# Side-chain edits to a minibinder against shikimate kinase

The target is shikimate kinase from Cytophagia.

Target sequence: MQHLRLFLVGLAGSGKSTLGKQLAERLGAPFYDLDSQIENRVGMSIPEYFSQQGQANFRIQESECLNELIATQDSFVLATGGGAPCFHFNMDAMNEHGTTIYLDVNPGDLALRILEDGVENRPLLKSYDQQDLIAEIRAMKEKRQGFYQQAQIKIRDNQITVDMIVSELKSAGKL

Starting binder sequence: GSEERDEEFARRLRELYRRYARRLRADPEIDGAELYRAFVRDKRALVESFAPDADEESRRRYRAQARFAQRLFLFLLLLD

A model of the two together, with the target as the first chain:
């Protein structure tokens, strides 16, 4: 029986968790969120861990958690944190042990999703705030694009759906 | 009025966020955890400086906006 490990990569706000849950349900596979797995592993929230231990230690925990899932689980859909592909050869590990899917949402749409996430944040939605956030997201995308482009499947759309992901998986012979 | 106070709070919060983002980009040797803790302290002080003159609804908005800015800064630190 062939293993089915699917890894969703992309910037924050790209829909990795929401689409990942829907994809897992469609395929009858477990869903994991890597950030949640890290928090369970370290016994505290990521902001608390980062404040106490810093990024280098966070990236070590991230890599160890990823590799534990690969070593112990035969099938899953995993939503990864936006930086996970960029450290400790994690992108190589994901590509070796399953199928990577890049959710490529443009920076403008990501900015709107992040700003819409909280109703109480509406005063920060003035156009000036959107332009600053878009610029930050664009810079992050450029810095990380070399890793994301290593994904086996790349879906570029401003509103990615589970049907699009399934269609691309079938076309690539992964389903 | 309260509209002017809300706009001034948002402006000062954006400036605070941008100051810290610039410090992060300008110094590749900076301690990211210390920078995050300093941002949290400064954003808390900003909220407190506006709280005495604001009603409870305004204070809730300021705290929520500050929490959002903190999440964005943490994402910047973890994505960099």
């Amino acid at each position: 029986m062939q293993h089915l490990r699917l890894f969703l990569v992309g910037l924050a706000g790209s829909g990795k968790s929401t689409l990942g849950k829907q994809l897992a349900e469609r395929l009858g596979a477990p869903f994991y969120d890597l950030d949640s797995q890290i928090e369970n592993r370290v016994g505290m929230s990521i902001p608390e861990y980062f404040s106490q231990q810093g990024q280098a230690n966070f990236r070590i925990q991230e890599s160890e958690c990823l590799n534990e899932l690969i070593a112990t689980q035969d099938s899953f859909v995993l939503a990864t944190g936006g930086g996970a592909p960029c450290f400790h050869f994690n992108m190589d590990a994901m590509n070796e042990h399953g199928t990577t899917i890049y959710l490529d949402v443009n920076p403008g749409d990501l900015a709107l999703r992040i700003l819409e996430d909280g109703v109480e944040n509406r005063p920060l939605l003035k156009s000036y705030d959107q332009q600053d956030l878009i610029a930050e997201i664009r810079a992050m995308k450029e810095k990380r694009q070399g890793f994301y482009q290593q994904a086996q499947i790349k879906i570029r759309d401003n509103q990615i759906t589970v049907d699009m992901i399934v269609s691309e998986l079938k076309s690539a012979g992964k389903l | 009025g309260s509209e002017e106070r809300d706009e001034e709070f948002a402006r000062r919060l954006r400036e605070l966020y941008r100051r810290y983002a610039r410090r992060l980009r300008a110094d590749p040797e900076i301690d990211g955890a210390e920078l995050y803790r300093a941002f949290v302290r400064d954003k808390r002080a900003l909220v407190e400086s506006f709280a005495p003159d604001a009603d409870e609804e305004s204070r809730r908005r300021y705290r929520a906006q500050a929490r959002f800015a903190q999440r964005l800064f943490l994402f910047l630190l973890l994505l960099d």

All structures and outcomes described here are computed predictions, and none has been checked by experiment.

## Helix 3 and its surroundings

R71→T + L72→F, in the binder's third helix, is predicted to make binding weaker. The edits remove a positive charge and enlarge a hydrophobic side chain. Neither design can be placed reliably on the target, so contacts cannot explain the loss. The starting design remains the template, the best design so far, from which each variant is made and against which it is judged.

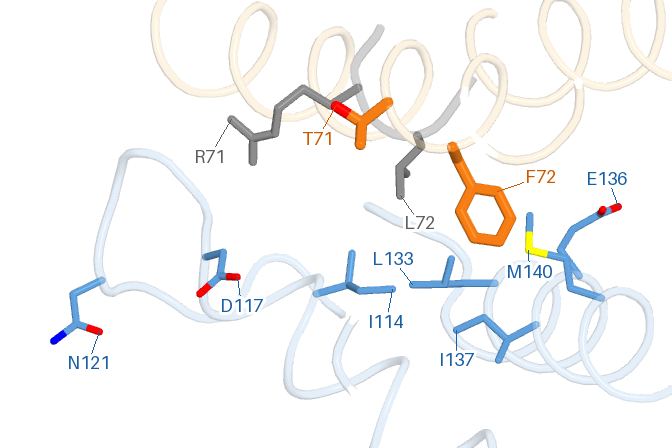
R71→T + L72→F, with old side chains in gray, new ones in orange and target residues, including D117, L133 and M140, in blue. In every panel, a dashed line is a polar contact in that particular model; some don't hold up in repeat predictions, and the text doesn't count them.

The A64→R variant is modelled to perform on par with the template. A long, charged side chain replaces a methyl group on helix 3, but the binder's placement stays uncertain, and A64 is retained.

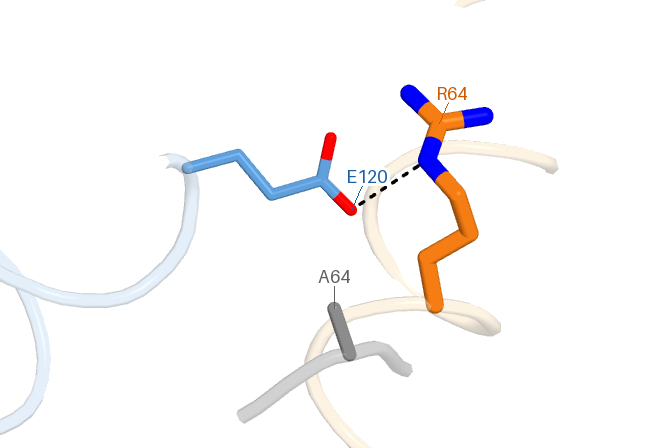
A64→R, shown with target E120.

The A33→L variant is predicted to bind less strongly than the template. It adds hydrophobic bulk to helix 2, and without a dependable structure of the complex the cause of the loss is unknown.

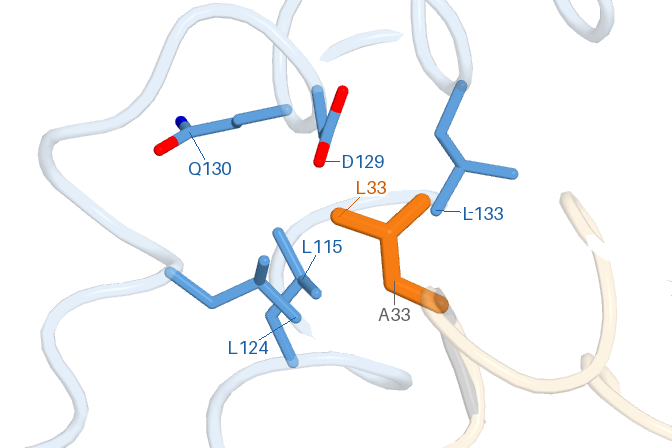
A33→L with target L115, L124 and L133, the old binder laid onto the new pose.

What Q65→L + L72→Y does to computed binding is essentially nothing. Helix 3 trades an amide for a hydrocarbon at one position and gains a phenol at another. The binder still finds no clear position, and both edits are dropped.

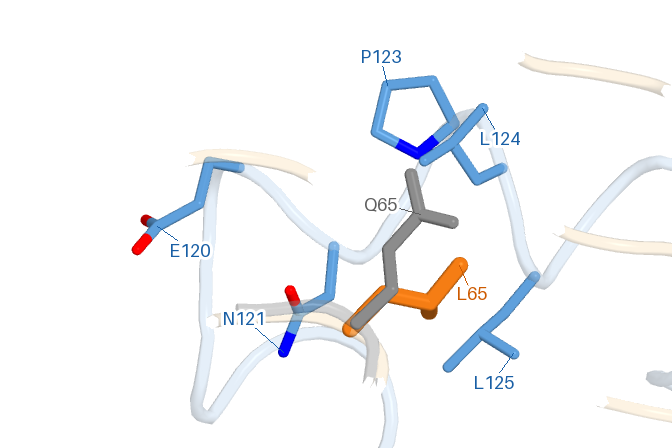
Q65→L, shown with target N121, L124 and L125.

There is reason to expect that L74→H + D80→E weakens binding. One edit makes helix 3 more polar, and the other lengthens the acidic residue just beyond it. Again there are no trustworthy contacts to interpret, and the template stands.

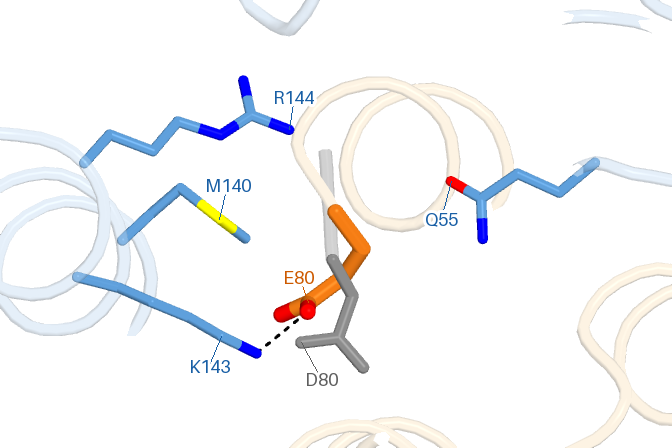
D80→E, shown with target Q55, M140, K143 and R144.

A69→F + Q70→E is predicted to make binding stronger. The binder now takes a well-defined position, with its F69, on helix 3, resting against target L125, while its E70 makes no lasting contact. A phenyl ring can cover much more of a leucine than alanine can, which may help seat the helix, although the effects of the two edits cannot be separated. Both enter the template.

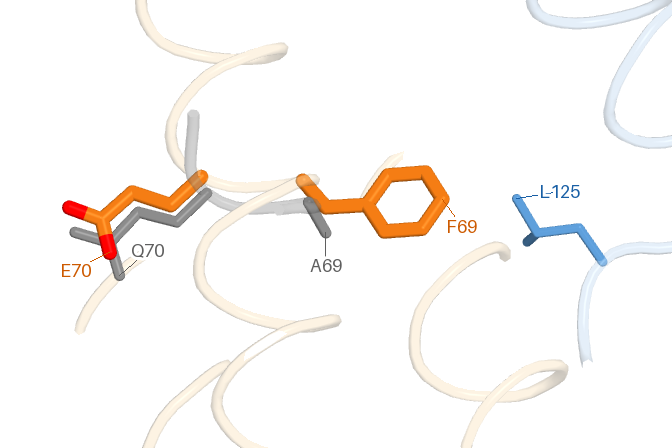
A69→F + Q70→E, shown with target L125.

## Helix 2 and the surface around target F50

The A33→M variant is modelled to perform worse than the template. On helix 2, binder A33 only grazes target F50, S51 and G54, and with methionine there the binder's placement becomes uncertain again. The longer hydrophobic side chain may fit poorly at this close approach, but no reliable contacts confirm that.

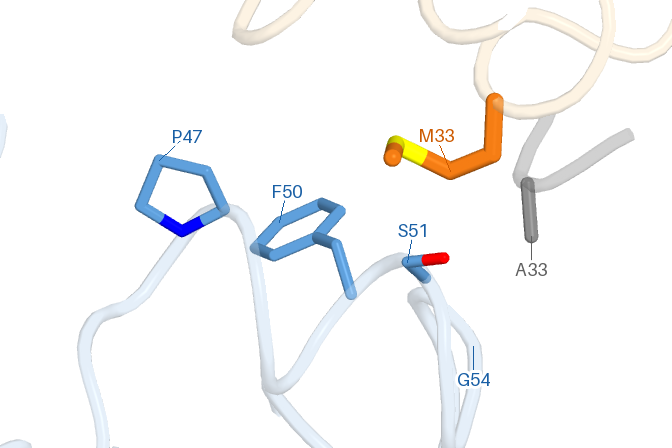
A33→M, shown with target P47, F50, S51 and G54.

The A33→R + Y36→F variant is predicted to bind about as strongly as the template. Binder R33 lies against target S51 and hydrogen-bonds to the backbone of Q52. Without its hydroxyl, the ring at binder position 36 still meets target P47 and F50 but loses S51, and binder L74 gains contact with target I46.

Gains and losses may cancel. Position 33 evidently can hold a long side chain in this pairing, so size alone is unlikely to explain the methionine result. Neither edit is kept.

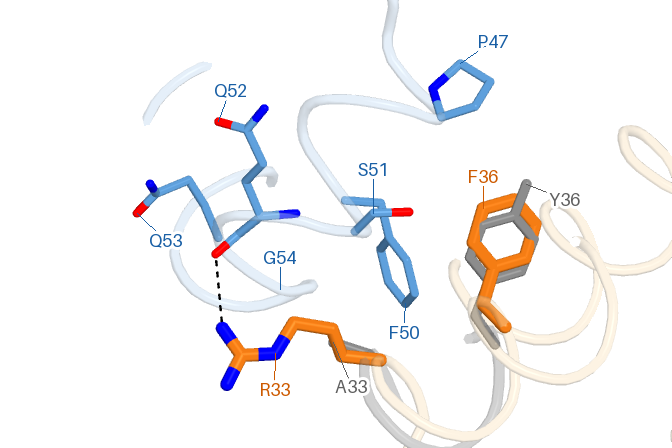
A33→R + Y36→F, shown with target P47, F50, S51 and Q52.

What Y17→E + G32→Y does to computed binding is reduce it. In the template, Y17 on helix 1 brushes target E136, and G32 on helix 2 brushes target F50. The variant has no dependable placement. Glutamate could be repelled by E136, or tyrosine could crowd a space that suits glycine, but both are conjectures.

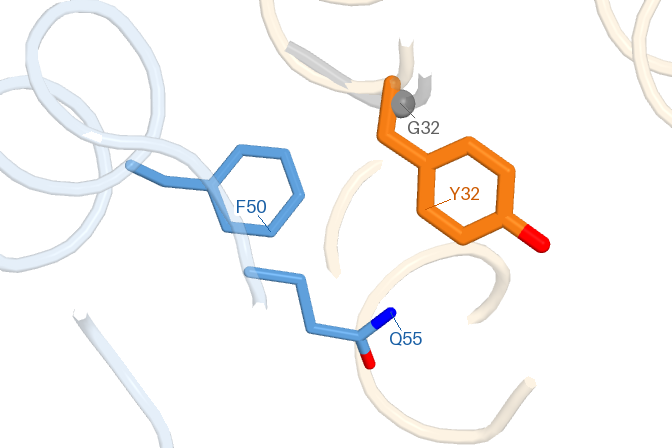
G32→Y, shown with target F50 and Q55.

## The tip of helix 3 and target R144

There is reason to expect that L79→Q makes binding neither stronger nor weaker. Binder L79 sits against target G82, M140 and R144, and its backbone hydrogen-bonds to R144. Glutamine gives up G82, keeps the rest and adds a side-chain hydrogen bond to R144. Elsewhere, binder Y17 gains a hydrogen bond to target E136. Polar groups must shed water to pair up, which may be why the new bonds bring no net benefit. The template keeps L79.

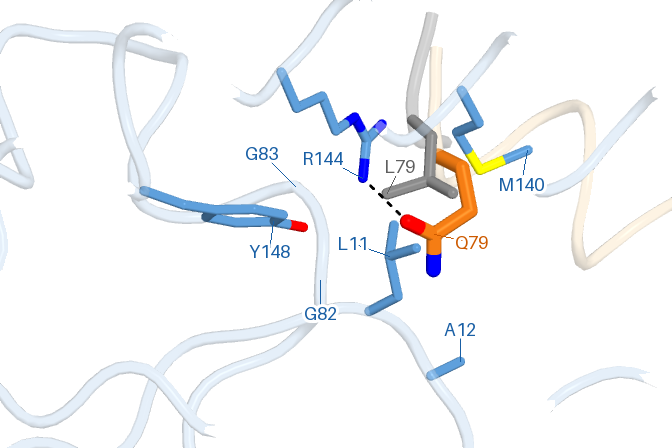
L79→Q, shown with target G82, M140 and R144.

R37→H + L79→D is predicted to leave binding much the same. Binder D79 forms a salt bridge with target R144, touches L11, G82 and M140, and hydrogen-bonds to the backbones of A12 and G82. On helix 2, however, binder R37 donates a hydrogen bond to the backbone of target S51, whereas the shorter histidine scarcely reaches that residue.

Packing also shifts elsewhere, with binder F75 gaining target I137 and binder L74 losing target F50. A useful edit may be offset by a costly one, but this pair cannot establish that, and neither is adopted.

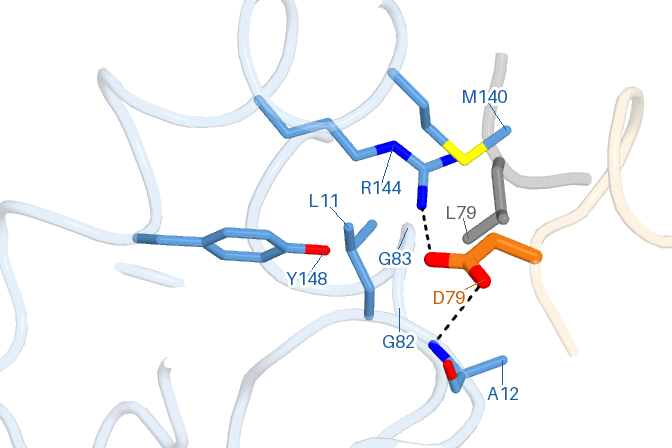
L79→D with target A12, G82, M140 and R144, the old binder laid onto the new pose.

## The middle of helix 3

The Q65→Y + F68→H variant is modelled to perform on par with the template. Binder Q65 contacts target N121 and L124, with a backbone hydrogen bond to N121. Tyrosine loses that bond but extends to target L125 and hydrogen-bonds to D129. Binder F68 rests on target I114, while the more polar histidine only skims I114, L115 and N121. Looser hydrophobic packing may offset the gains, which include a salt bridge from binder R71 to target D117. The template is unchanged.

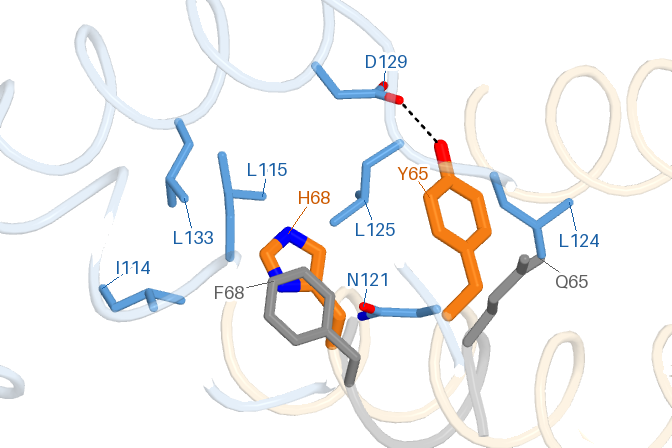
Q65→Y + F68→H, shown with target I114, N121, L124, L125 and D129.

The D6→P + L74→Y variant is predicted to bind about as strongly as the template. Binder L74 meets target P47 and F50, and the larger tyrosine reaches I46 as well. On helix 1, proline removes the faint contact of binder D6 with target L124. It also lacks the backbone NH used in helical hydrogen bonds, so it may unsettle that helix. Among other shifts, binder Y36 loses target F50. Any benefit from the ring could be masked, and both edits are left behind.

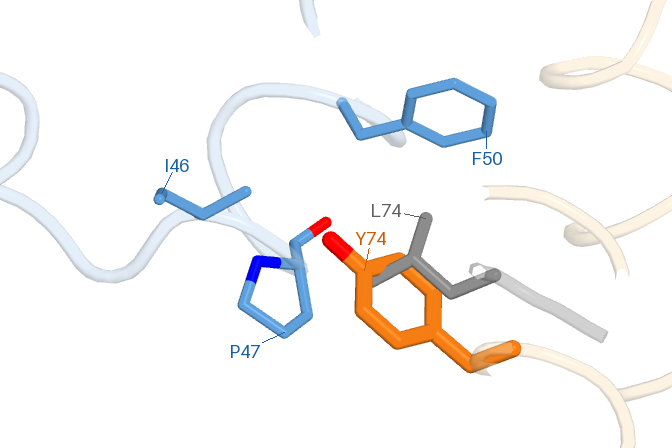
L74→Y, shown with target I46, P47 and F50.

What L74→F does to computed binding is improve it. Like tyrosine, phenylalanine adds target I46 to the contacts with P47 and F50, and here the edit stands alone and earns the credit. Fuller coverage of this hydrophobic patch is the likely reason, though other contacts move too: binder F75 gains target I137, and binder L79 loses its backbone hydrogen bond to target R144.

Whether the hydroxyl or the accompanying proline holds back the tyrosine variant remains unresolved. F74 joins the template.

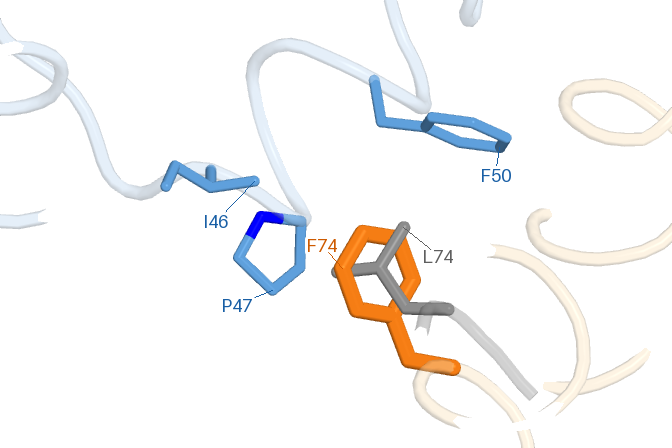
L74→F, shown with target I46, P47 and F50.

## Helices 1 and 3 along target Y128 to R144

There is reason to expect that R18→S + L72→A makes binding far weaker. On helix 1, binder R18 lies against target Y128 and forms a salt bridge with D129. On helix 3, binder L72 meets target L133. Neither short replacement keeps a steady contact, and new interactions elsewhere, such as a salt bridge from binder D80 to target K143, do not compensate. Losing a charge pair and hydrophobic packing along the same stretch probably explains the large drop, in unknown shares. R18 and L72 stay.

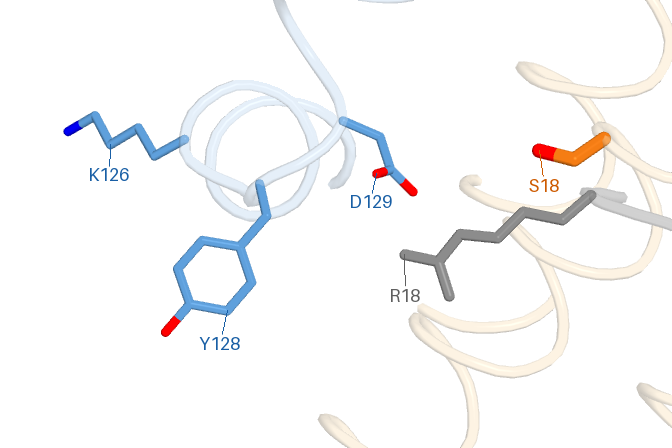
R18→S, shown with target K126, Y128 and D129.

A21→R + D80→Q is predicted to make binding stronger. Binder A21, on helix 1, has no stable partner, whereas arginine is long enough to reach target D132 and form a salt bridge. At the binder's C-terminus, a glancing contact with target Q55 gives way to equally light ones with M140 and K143. Helix 3 also adjusts, with binder Q65 and F68 losing their packing against target N121. The new charge pair is the most visible explanation, but neither edit is tried alone. Both are carried forward.

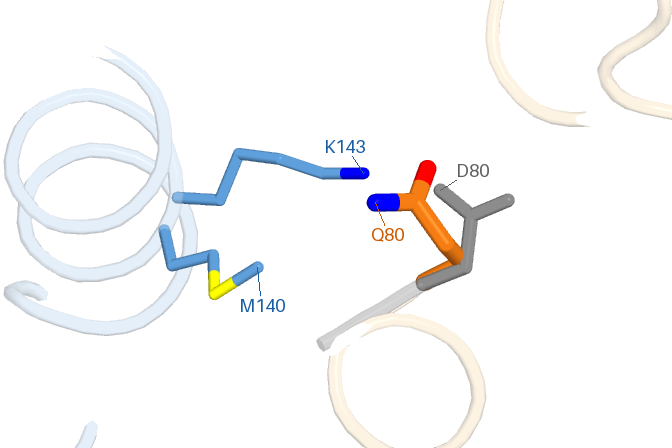
D80→Q, shown with target M140 and K143.

The F75→M + L79→D variant is modelled to perform better than the template. Binder F75 contacts target A12, I114 and I137, while the flexible methionine settles against M140 instead. Binder L79 touches only target M140 in this template. Aspartate keeps that contact and adds salt bridges to target K143 and R144, plus a hydrogen bond from its backbone to K143. Meanwhile, binder R21 gains a salt bridge to target E136, binder L77 gains a backbone hydrogen bond to target Q55, and binder R18 loses its bridge to target D129.

An acid plausibly suits this basic patch. Yet L79→D brings no net gain when paired with R37→H on an earlier template, so its value may depend on the other residues present. Both edits are kept.

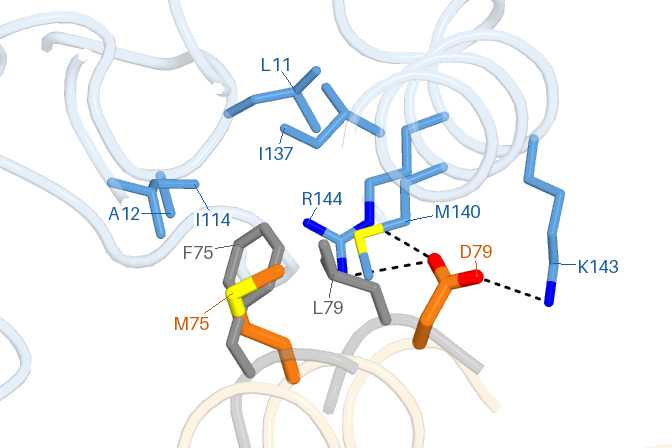
F75→M + L79→D, shown with target I114, I137, M140, K143 and R144.

## The whole interface

The best design overall carries A21→R + A69→F + Q70→E + L74→F + F75→M + L79→D + D80→Q. It is predicted to bind far more strongly than the starting design, and its interface is modelled with confidence.

Final binder sequence: GSEERDEEFARRLRELYRRYRRRLRADPEIDGAELYRAFVRDKRALVESFAPDADEESRRRYRAQARFFERLFFMLLLDQ

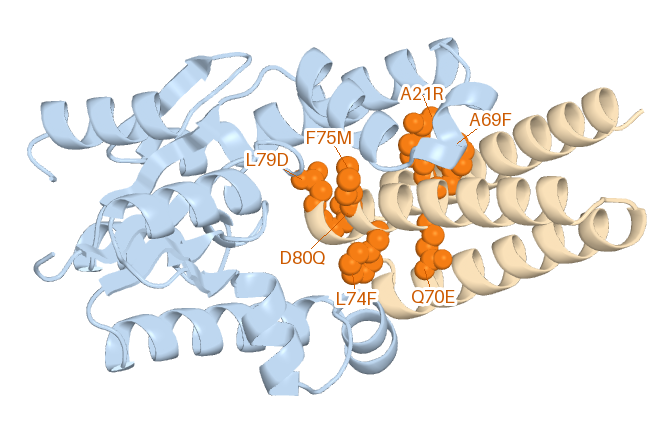
The whole final complex, with the target in pale blue, the binder in pale orange and side chains that differ from the start as orange spheres.

The predictions favor a binder whose helix 3 supplies most of the hydrophobic contact. Phenylalanine at position 74 covers target I46, P47 and F50, with binder Y36, L77 and L78 also gathered around F50. Binder F68 meets target I114 and L115, binder L72 meets target L133, and binder M75 and L76 share target M140. The binder's F69 and E70 are favored as a pair, although neither has a clear contact in the final complex.

Around this core, the predictions favor complementary charges: arginines at binder positions 21 and 25 for the acidic patch of target D132 and E136, arginine at 71 for target D117, and aspartate at 79, alongside M75, for target K143 and R144. Binder R37 adds a hydrogen bond to the backbone of target S51.

They disfavor shortening binder R18 and L72 together, placing leucine or methionine at position 33, and combining glutamate at 17 with tyrosine at 32. Extra hydrogen bonds alone are no assurance of better predicted binding, especially when packing is given up in the same variant.